User: How can a small binder grip a site that mixes exposed aromatic rings, histidines and positively charged side chains? The target is bacterial phosphoribosylglycinamide formyltransferase, and the design is an 86-residue minibinder.

Target: MQTSEEELLRERVNTRCLSLPEAQVERPSGLHSTFLVRGKKFAYYLVDHHGDGRITVCARVAPGEQYRLAAEDPGRFFVPSYIGPRGWAGYYLDGADVDWDVVERLVADSYLMAAPKRLAAQLRRP

Starting binder: GPRAILYELSEEEKERFRKARAEMLKLVLKHPSIVEDEDFLLVIVQDYLYAAGLIGPGPNPSERPRRIFDAFVEVFKEAVEEARRQ

Co-folded model of the target and the binder:
Amino acid sequence: MQTSEEELLRERVNTRCLSLPEAQVERPSGLHSTFLVRGKKFAYYLVDHHGDGRITVCARVAPGEQYRLAAEDPGRFFVPSYIGPRGWAGYYLDGADVDWDVVERLVADSYLMAAPKRLAAQLRRP
Amino acid sequence: GPRAILYELSEEEKERFRKARAEMLKLVLKHPSIVEDEDFLLVIVQDYLYAAGLIGPGPNPSERPRRIFDAFVEVFKEAVEEARRQ
Repeated sequence: MQTSEEELLRERVNTRCLSLPEAQVERPSGLHSTFLVRGKKFAYYLVDHHGDGRITVCARVAPGEQYRLAAEDPGRFFVPSYIGPRGWAGYYLDGADVDWDVVERLVADSYLMAAPKRLAAQLRRP
Repeated sequence: GPRAILYELSEEEKERFRKARAEMLKLVLKHPSIVEDEDFLLVIVQDYLYAAGLIGPGPNPSERPRRIFDAFVEVFKEAVEEARRQ
């Protein structure tokens, strides 16, 4: 059974990801959430994925940025074990002092890489 | 090759590997979209191998867990292909 903290964190990630144009969420394994636009995944909400009890969000970043982020702020960012080399950065959601503005930017930037250009333009429109 | 590690597994590890593959195949046949996303497939493989005791916790795997992981992905994809032919 998921904890109330886990459900709160999931809803916070849901709110930020699902506010993006045409974003959808799937839970094919029943535990983790995948966020996608037009069939392309841009974020994962992962529960205890590394066997460490941590709750995280992962998003695609510019090549190499996952390593830089984890080196600069290892308390918040990490390189996921097997998808990290494929361009994903992880962010710990269950730690102290989570910066939800950073989380929002992280998932939004990943969305912009995945979305068709006309959807990405909608997001940038003032 | 990626399968070389399979000859180094103990009999207990081989049984855990076989069981993890079978259980994950059941999930994927129910939810085929999992294999359509290579990155999410790897996320799920990690979950199953961790639960089976074949890889350890944490985001920085050592060489042996990585070799087991790579072998499992290869063997699992073959199992999915075989299941789809039936």

Reply: It has to cover nonpolar surface while giving nearby polar groups partners to replace the water they lose. All structures here, and all judgments of whether binding rises, falls or holds, are computed rather than measured. Each trial mutates the best binder so far, called the parent.

User: The first trial combines D39E and Y50A. In the fourth helix, binder D39 forms salt bridges with target R60 and R86, hydrogen-bonds to W88 and touches Y44. Binder Y50 hydrogen-bonds to the backbone of target G51. What happens?

Reply: Predicted affinity decreases sharply. E39 keeps target R60 and W88 but loses R86 and Y44, while A50 has no lasting contact. The longer acid may fit poorly between the arginines, though losing the tyrosine could also matter.

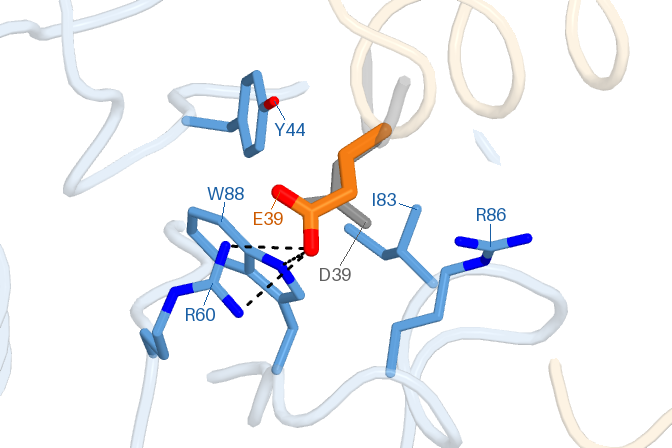
D39E beside target R60, R86 and W88, with the old side chain gray, the new one orange and target residues blue. The close-ups each come from a single predicted structure, whose polar contacts are dashed; the text counts only contacts that most of the models share.

User: What about D39Q, at that same arginine-bound aspartate, with P57R, at a loop proline resting on target G51?

Reply: The pair is computed to be highly unfavorable, and the binder cannot be placed reliably. Removing an acid and adding a base plausibly suits this positive site poorly, but their effects cannot be separated.

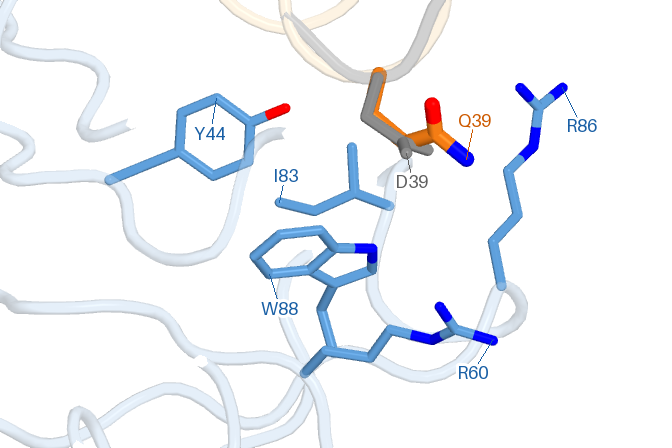
D39Q with target R60, R86 and W88.

User: Next come V35A and P59D. Binder V35, in the third helix, has no lasting target contact, and loop residue P59 lies against target F78.

Reply: The predicted effect is positive, so both mutations enter the parent. A35 still makes no steady contact, D59's backbone hydrogen-bonds to target S81, and binder E38 gains a salt bridge with target R86. Replacing proline frees a backbone NH, which may help, though neither mutation is tested alone.

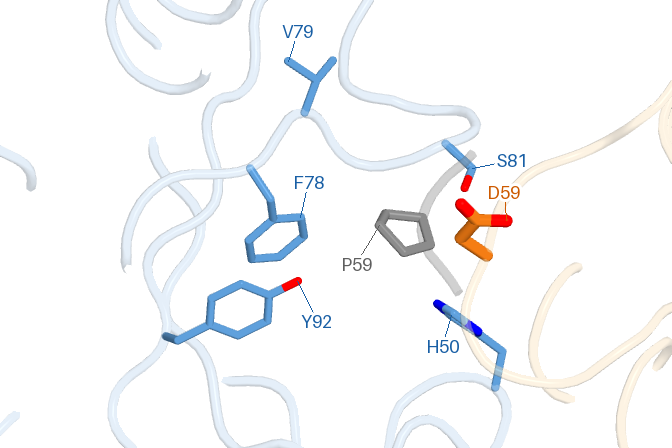
P59D with target F78 and S81.

User: And H31M with Q46H? Binder H31, in a loop, touches target P28. Q46, in the fourth helix, hydrogen-bonds to target H49 and lies against H50 and Y82.

Reply: This comes out far behind in the prediction. M31 still touches target P28, and H46 keeps the same neighbors but loses the hydrogen bond. A rigid ring may be less adaptable than glutamine, although M31 could contribute.

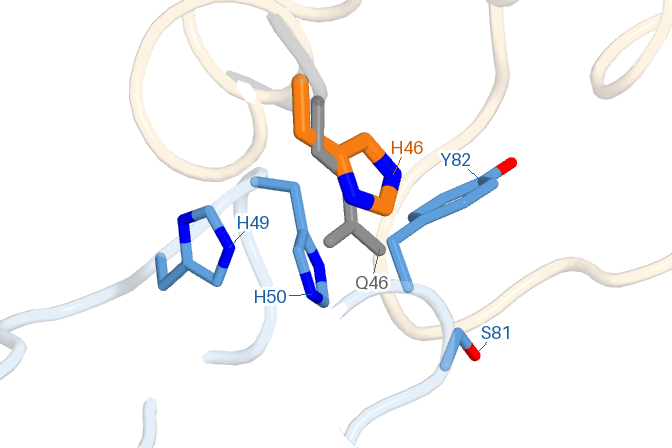
Q46H with target H49, H50 and Y82.

User: What does P65D do? This proline in the binder's fifth helix only grazes target Y82.

Reply: It is predicted to be beneficial and is carried forward. D65 also just grazes target Y82, so the contacts do not explain the gain.

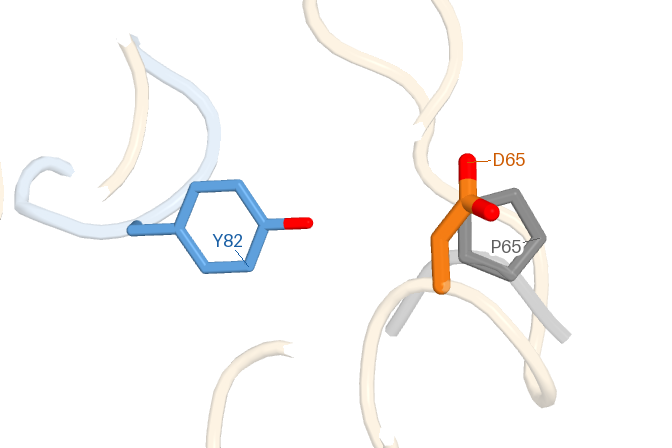
P65D near target Y82.

User: Now V43F and D59E. Binder V43, in the fourth helix, nestles among target Y44, L46, H49 and I83. D59 now only skims target H50 and the loop from F78 to S81.

Reply: There is a large decrease in predicted affinity. F43 also reaches target C58 but loses a backbone hydrogen bond to H49, while E59 hydrogen-bonds to target S81 and Y92. The ring may be too bulky for the space valine fills, though it is not tested alone.

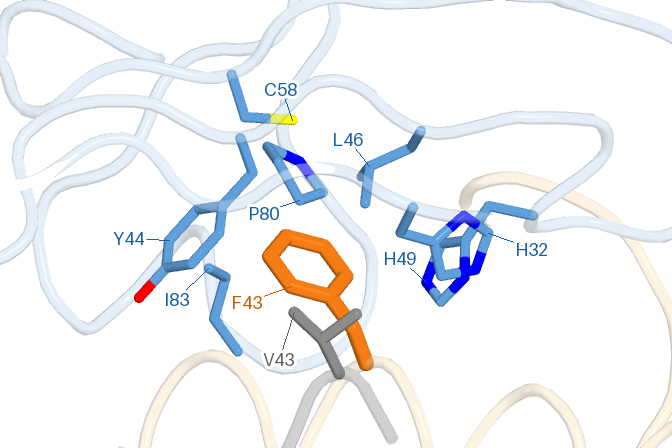
V43F among target Y44, L46, H49, C58 and I83.

User: Suppose D59E, at that lightly touching loop position, comes with L27F instead. Binder L27, in the second helix, brushes target P28 and S29.

Reply: That is predicted to be deleterious. F27 presses more closely on both residues, and E59 hydrogen-bonds to target H50 and S81 but approaches the like charge of D52. Repulsion, or binder F40's lost contact with target P28 and K41, may offset the additions.

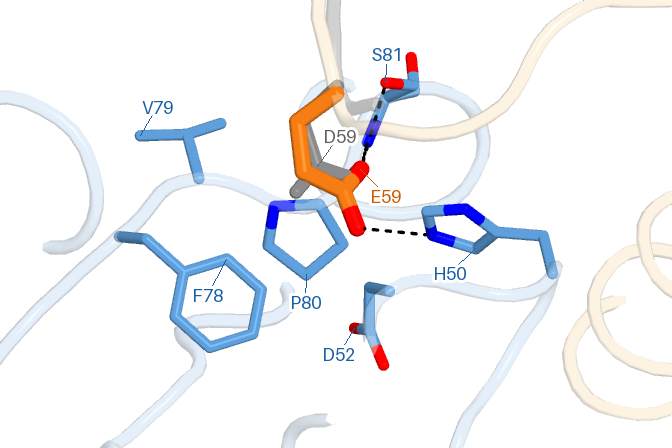
D59E with target H50, D52 and S81.

User: How about S33G with F69M? Binder S33, in the third helix, hydrogen-bonds to target E26 and, through its backbone, to K41. F69, in the fifth helix, leans on target Y82.

Reply: The predicted effect is strongly negative. G33 loses both hydrogen bonds, while M69 still meets target Y82. Glycine lacks the hydroxyl and may loosen the helix, but the methionine could share the cost.

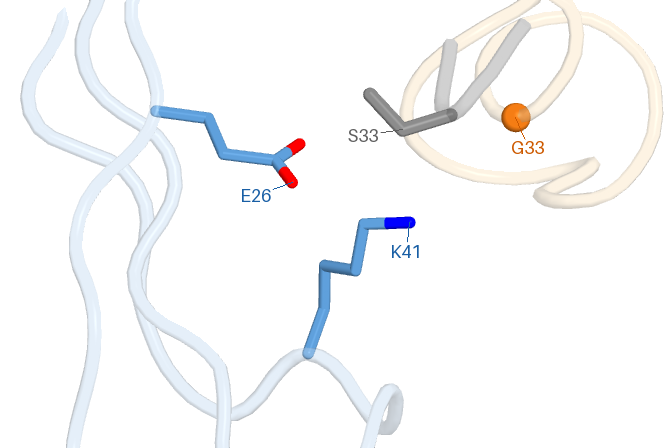
S33G with target E26 and K41.

User: And F69H alone, changing the ring that meets target Y82?

Reply: It comes out behind in the prediction. H69 retains the contact, but binder S33 loses its bonds to target E26 and K41. A smaller, more polar ring may support the interface less well.

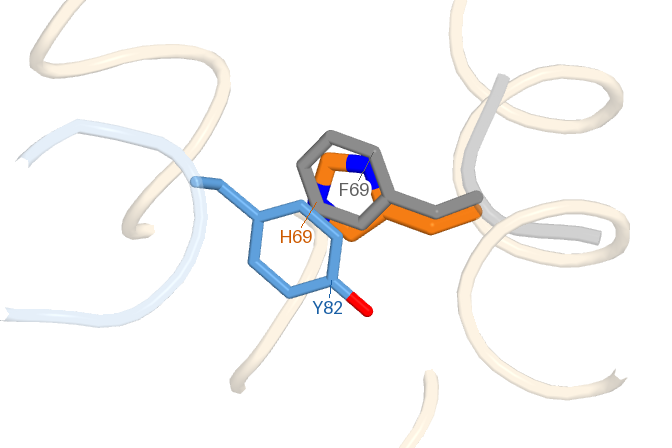
F69H beside target Y82.

User: Next are L27V and D37N. Binder L27 lightly touches target P28 and S29, and loop residue D37 lies against target K41.

Reply: Predicted affinity decreases greatly, and no dependable binding arrangement emerges. Losing negative charge beside the lysine could be responsible, as could placing a beta-branched valine in a helix.

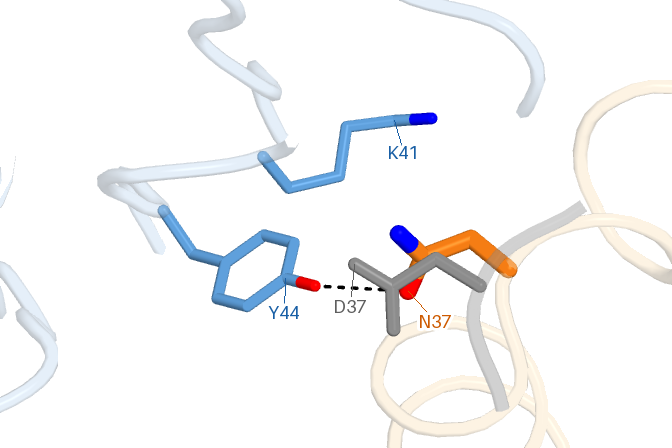
D37N with target K41 and Y44.

User: What about F40A? Binder F40, in the fourth helix, sits among target P28, T34, K41 and Y44, with a backbone hydrogen bond to Y44.

Reply: It is computed to be very unfavorable. A40 keeps the backbone bond and none of the packing. Since this is a lone mutation, it suggests that the ring's coverage of that patch matters greatly.

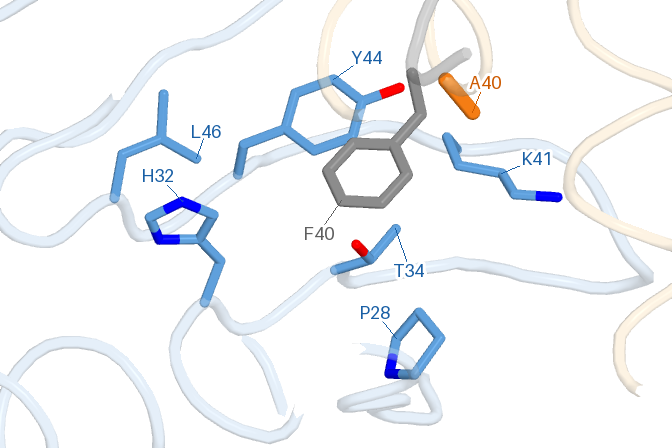
F40A among target P28, T34, K41 and Y44.

User: Consider D47I with P61I. Binder D47, in the fourth helix, hydrogen-bonds to target H32 and the backbone of H50. Loop residue P61 rests on target Y82.

Reply: The prediction puts this far behind the parent, with the binder's placement too uncertain to interpret. Isoleucine cannot make the aspartate's side-chain hydrogen bonds, and replacing proline may also reshape the loop.

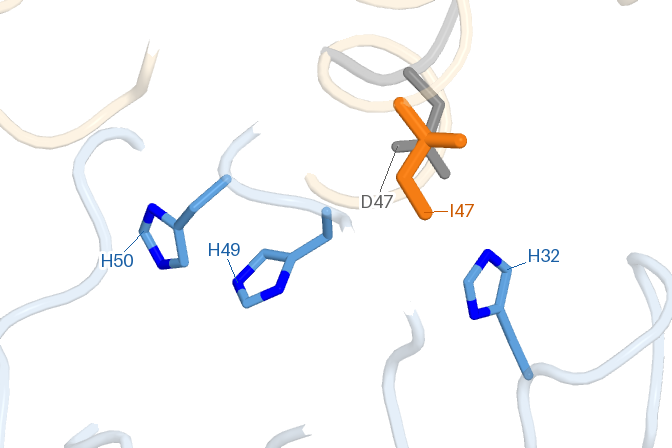
D47I with target H32, H49 and H50.

User: What if F40D replaces the ring amid target P28, T34, K41 and Y44, while D47N changes the acid bonded to target H32 and H50?

Reply: Together they are predicted to be severely deleterious. D40 gains a salt bridge with target K41 and a further hydrogen bond to Y44, but leaves P28 and T34. N47 only brushes target H32 and H49. The new polar contacts apparently cannot repay the lost packing and hydrogen bonds.

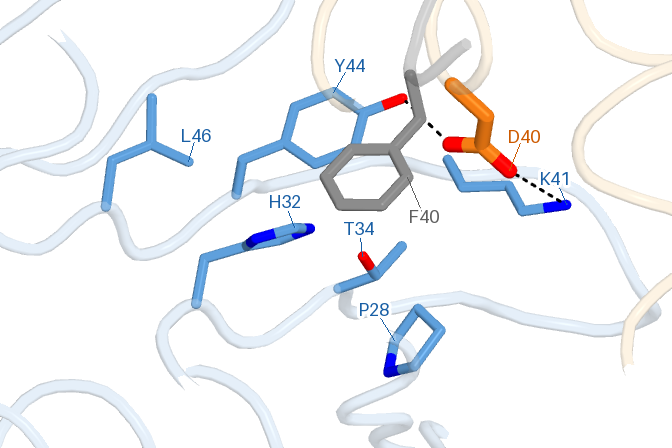
F40D with target P28, T34, K41 and Y44.

User: How does F40M fare on the same patch around target P28 and Y44?

Reply: Predicted affinity decreases steeply. Of the ring's partners, M40 keeps only target Y44. Being hydrophobic seems insufficient, probably because a thin chain cannot cover what a flat ring does.

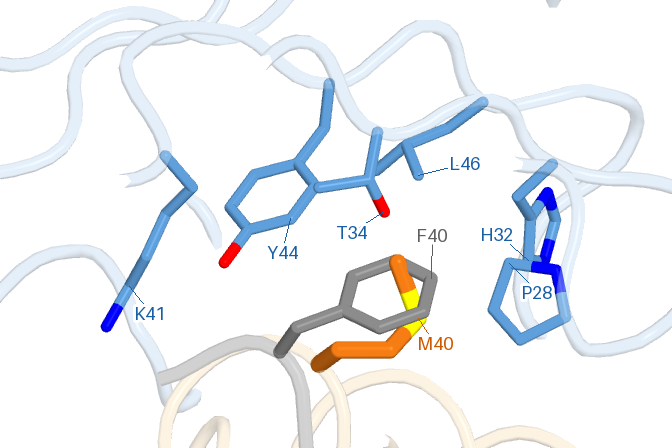
F40M among target P28, T34, K41 and Y44.

User: And F40L there, together with P57F? Binder P57 now just skims target H50.

Reply: The predicted effect is negative and large. L40 likewise holds only target Y44, and F57 merely grazes target H50 and G51. This fits a need for the ring at binder position 40, although P57F may contribute.

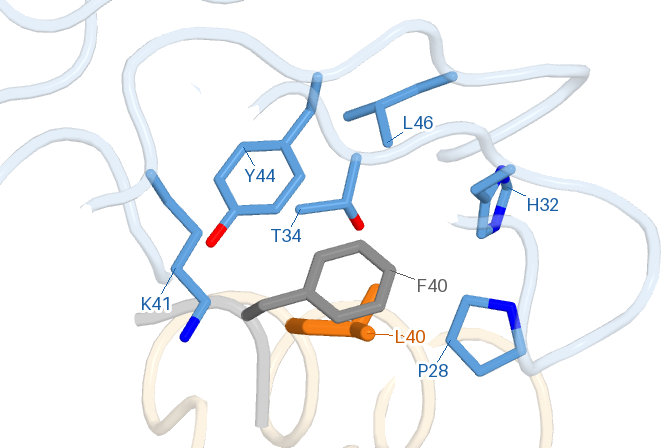
F40L among target P28, T34, K41 and Y44.

User: What does D59W do, where the aspartate lightly touches target H50 and the F78 to S81 loop?

Reply: It is predicted to be neutral, and the parent keeps D59. W59 lies against target F78 and P80 and hydrogen-bonds to S81 and Y92. There seems to be room for bulk, but the added contacts bring no clear gain.

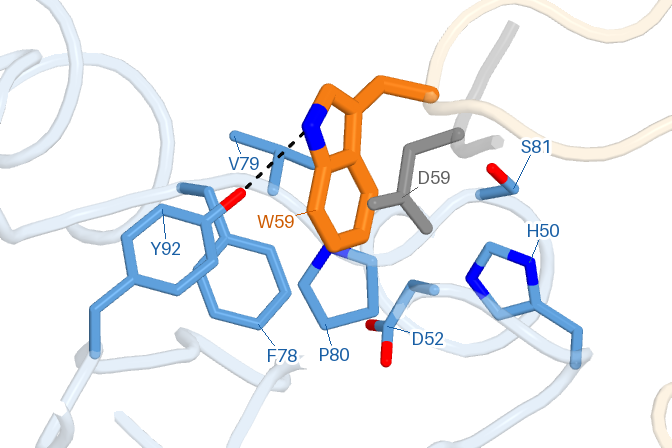
D59W with target F78, P80, S81 and Y92.

User: What about S33Y, replacing the serine bonded to target E26 and K41?

Reply: This is computed to be strongly unfavorable. Y33 keeps the backbone bond to target K41 and lies against E26 and P28, but the hydrogen bond to E26 disappears. Glycine loses it too, suggesting that a short hydroxyl side chain suits this spot.

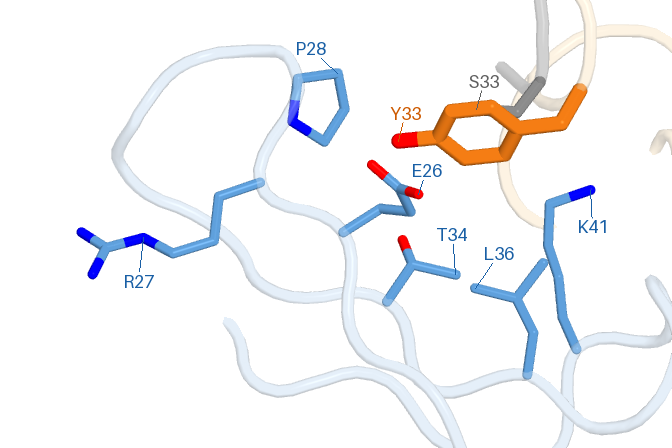
S33Y with target E26, P28 and K41.

User: Now Q46Y. In the current parent, this glutamine lies against target H49, H50 and Y82.

Reply: Predicted affinity decreases. Y46 keeps those neighbors and hydrogen-bonds to the backbone of target H50, but binder D47 loses its bond to that backbone, and binder V43 its bond to target H49. As with histidine, a ring may sit awkwardly here.

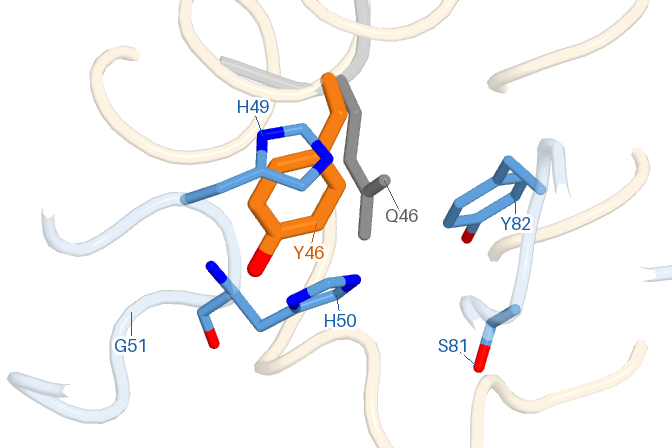
Q46Y with target H49, H50 and Y82.

User: And Q46K, among those same target rings, with P57A at the proline skimming target H50?

Reply: The pair comes out about level in the prediction, so neither mutation is kept. K46 touches target H49 and Y82 and hydrogen-bonds to H50 and S81, while A57 meets target G51. A flexible polar chain seems acceptable at binder position 46, though the two effects could be cancelling.

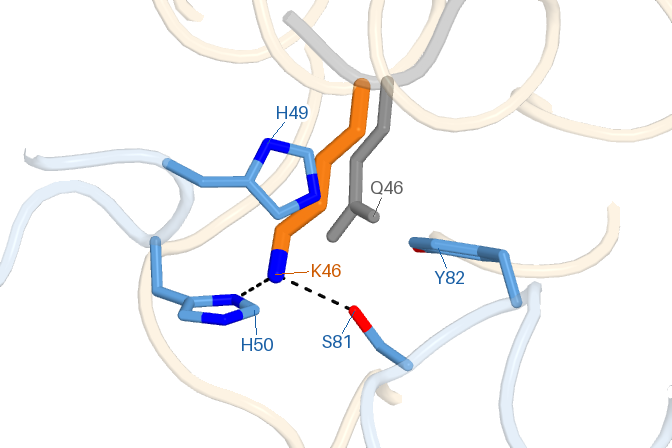
Q46K with target H49, H50, S81 and Y82.

User: Which design is best overall, and what does this target want?

Reply: The best carries V35A, P59D and P65D. It comes out far ahead of the start in the prediction, and its interface is modelled with confidence.

Final binder: GPRAILYELSEEEKERFRKARAEMLKLVLKHPSIAEDEDFLLVIVQDYLYAAGLIGPGDNPSERDRRIFDAFVEVFKEAVEEARRQ

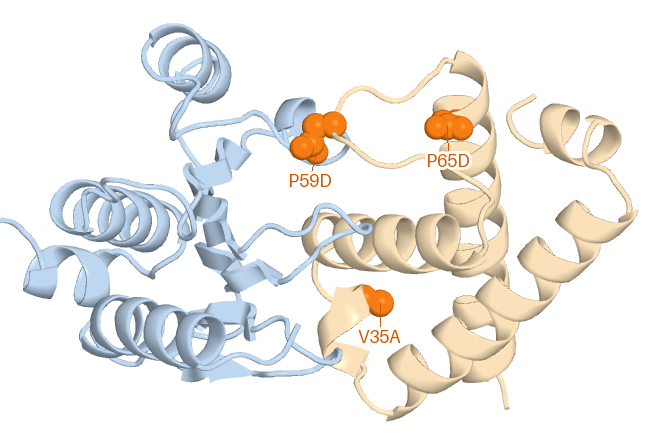
The final complex, with the target pale blue, the binder pale orange and side chains changed from the start shown as orange spheres.

The retained mutations lie outside the main contacts, most of which come from the binder's fourth helix. The clearest predicted preference is for phenylalanine at binder position 40, covering target P28, T34, K41 and Y44. The predictions also favor serine at 33 facing target E26, and phenylalanine over histidine at 69 against target Y82.

With less certainty, because the evidence comes from paired mutations, they favor binder aspartates at 37 beside target K41, at 39 between target R60 and R86, and at 47 by target H32 and H50. The same caution applies to a compact valine at 43 against target L46 and I83. Binder position 46 appears to suit a flexible polar chain, while 59 accepts aspartate or tryptophan.

The predictions argue against removing the ring at binder position 40, neutralizing those interface aspartates, or putting rings at 33, 43 or 46. They favor preserving the existing packing and hydrogen bonds over simply adding contacts.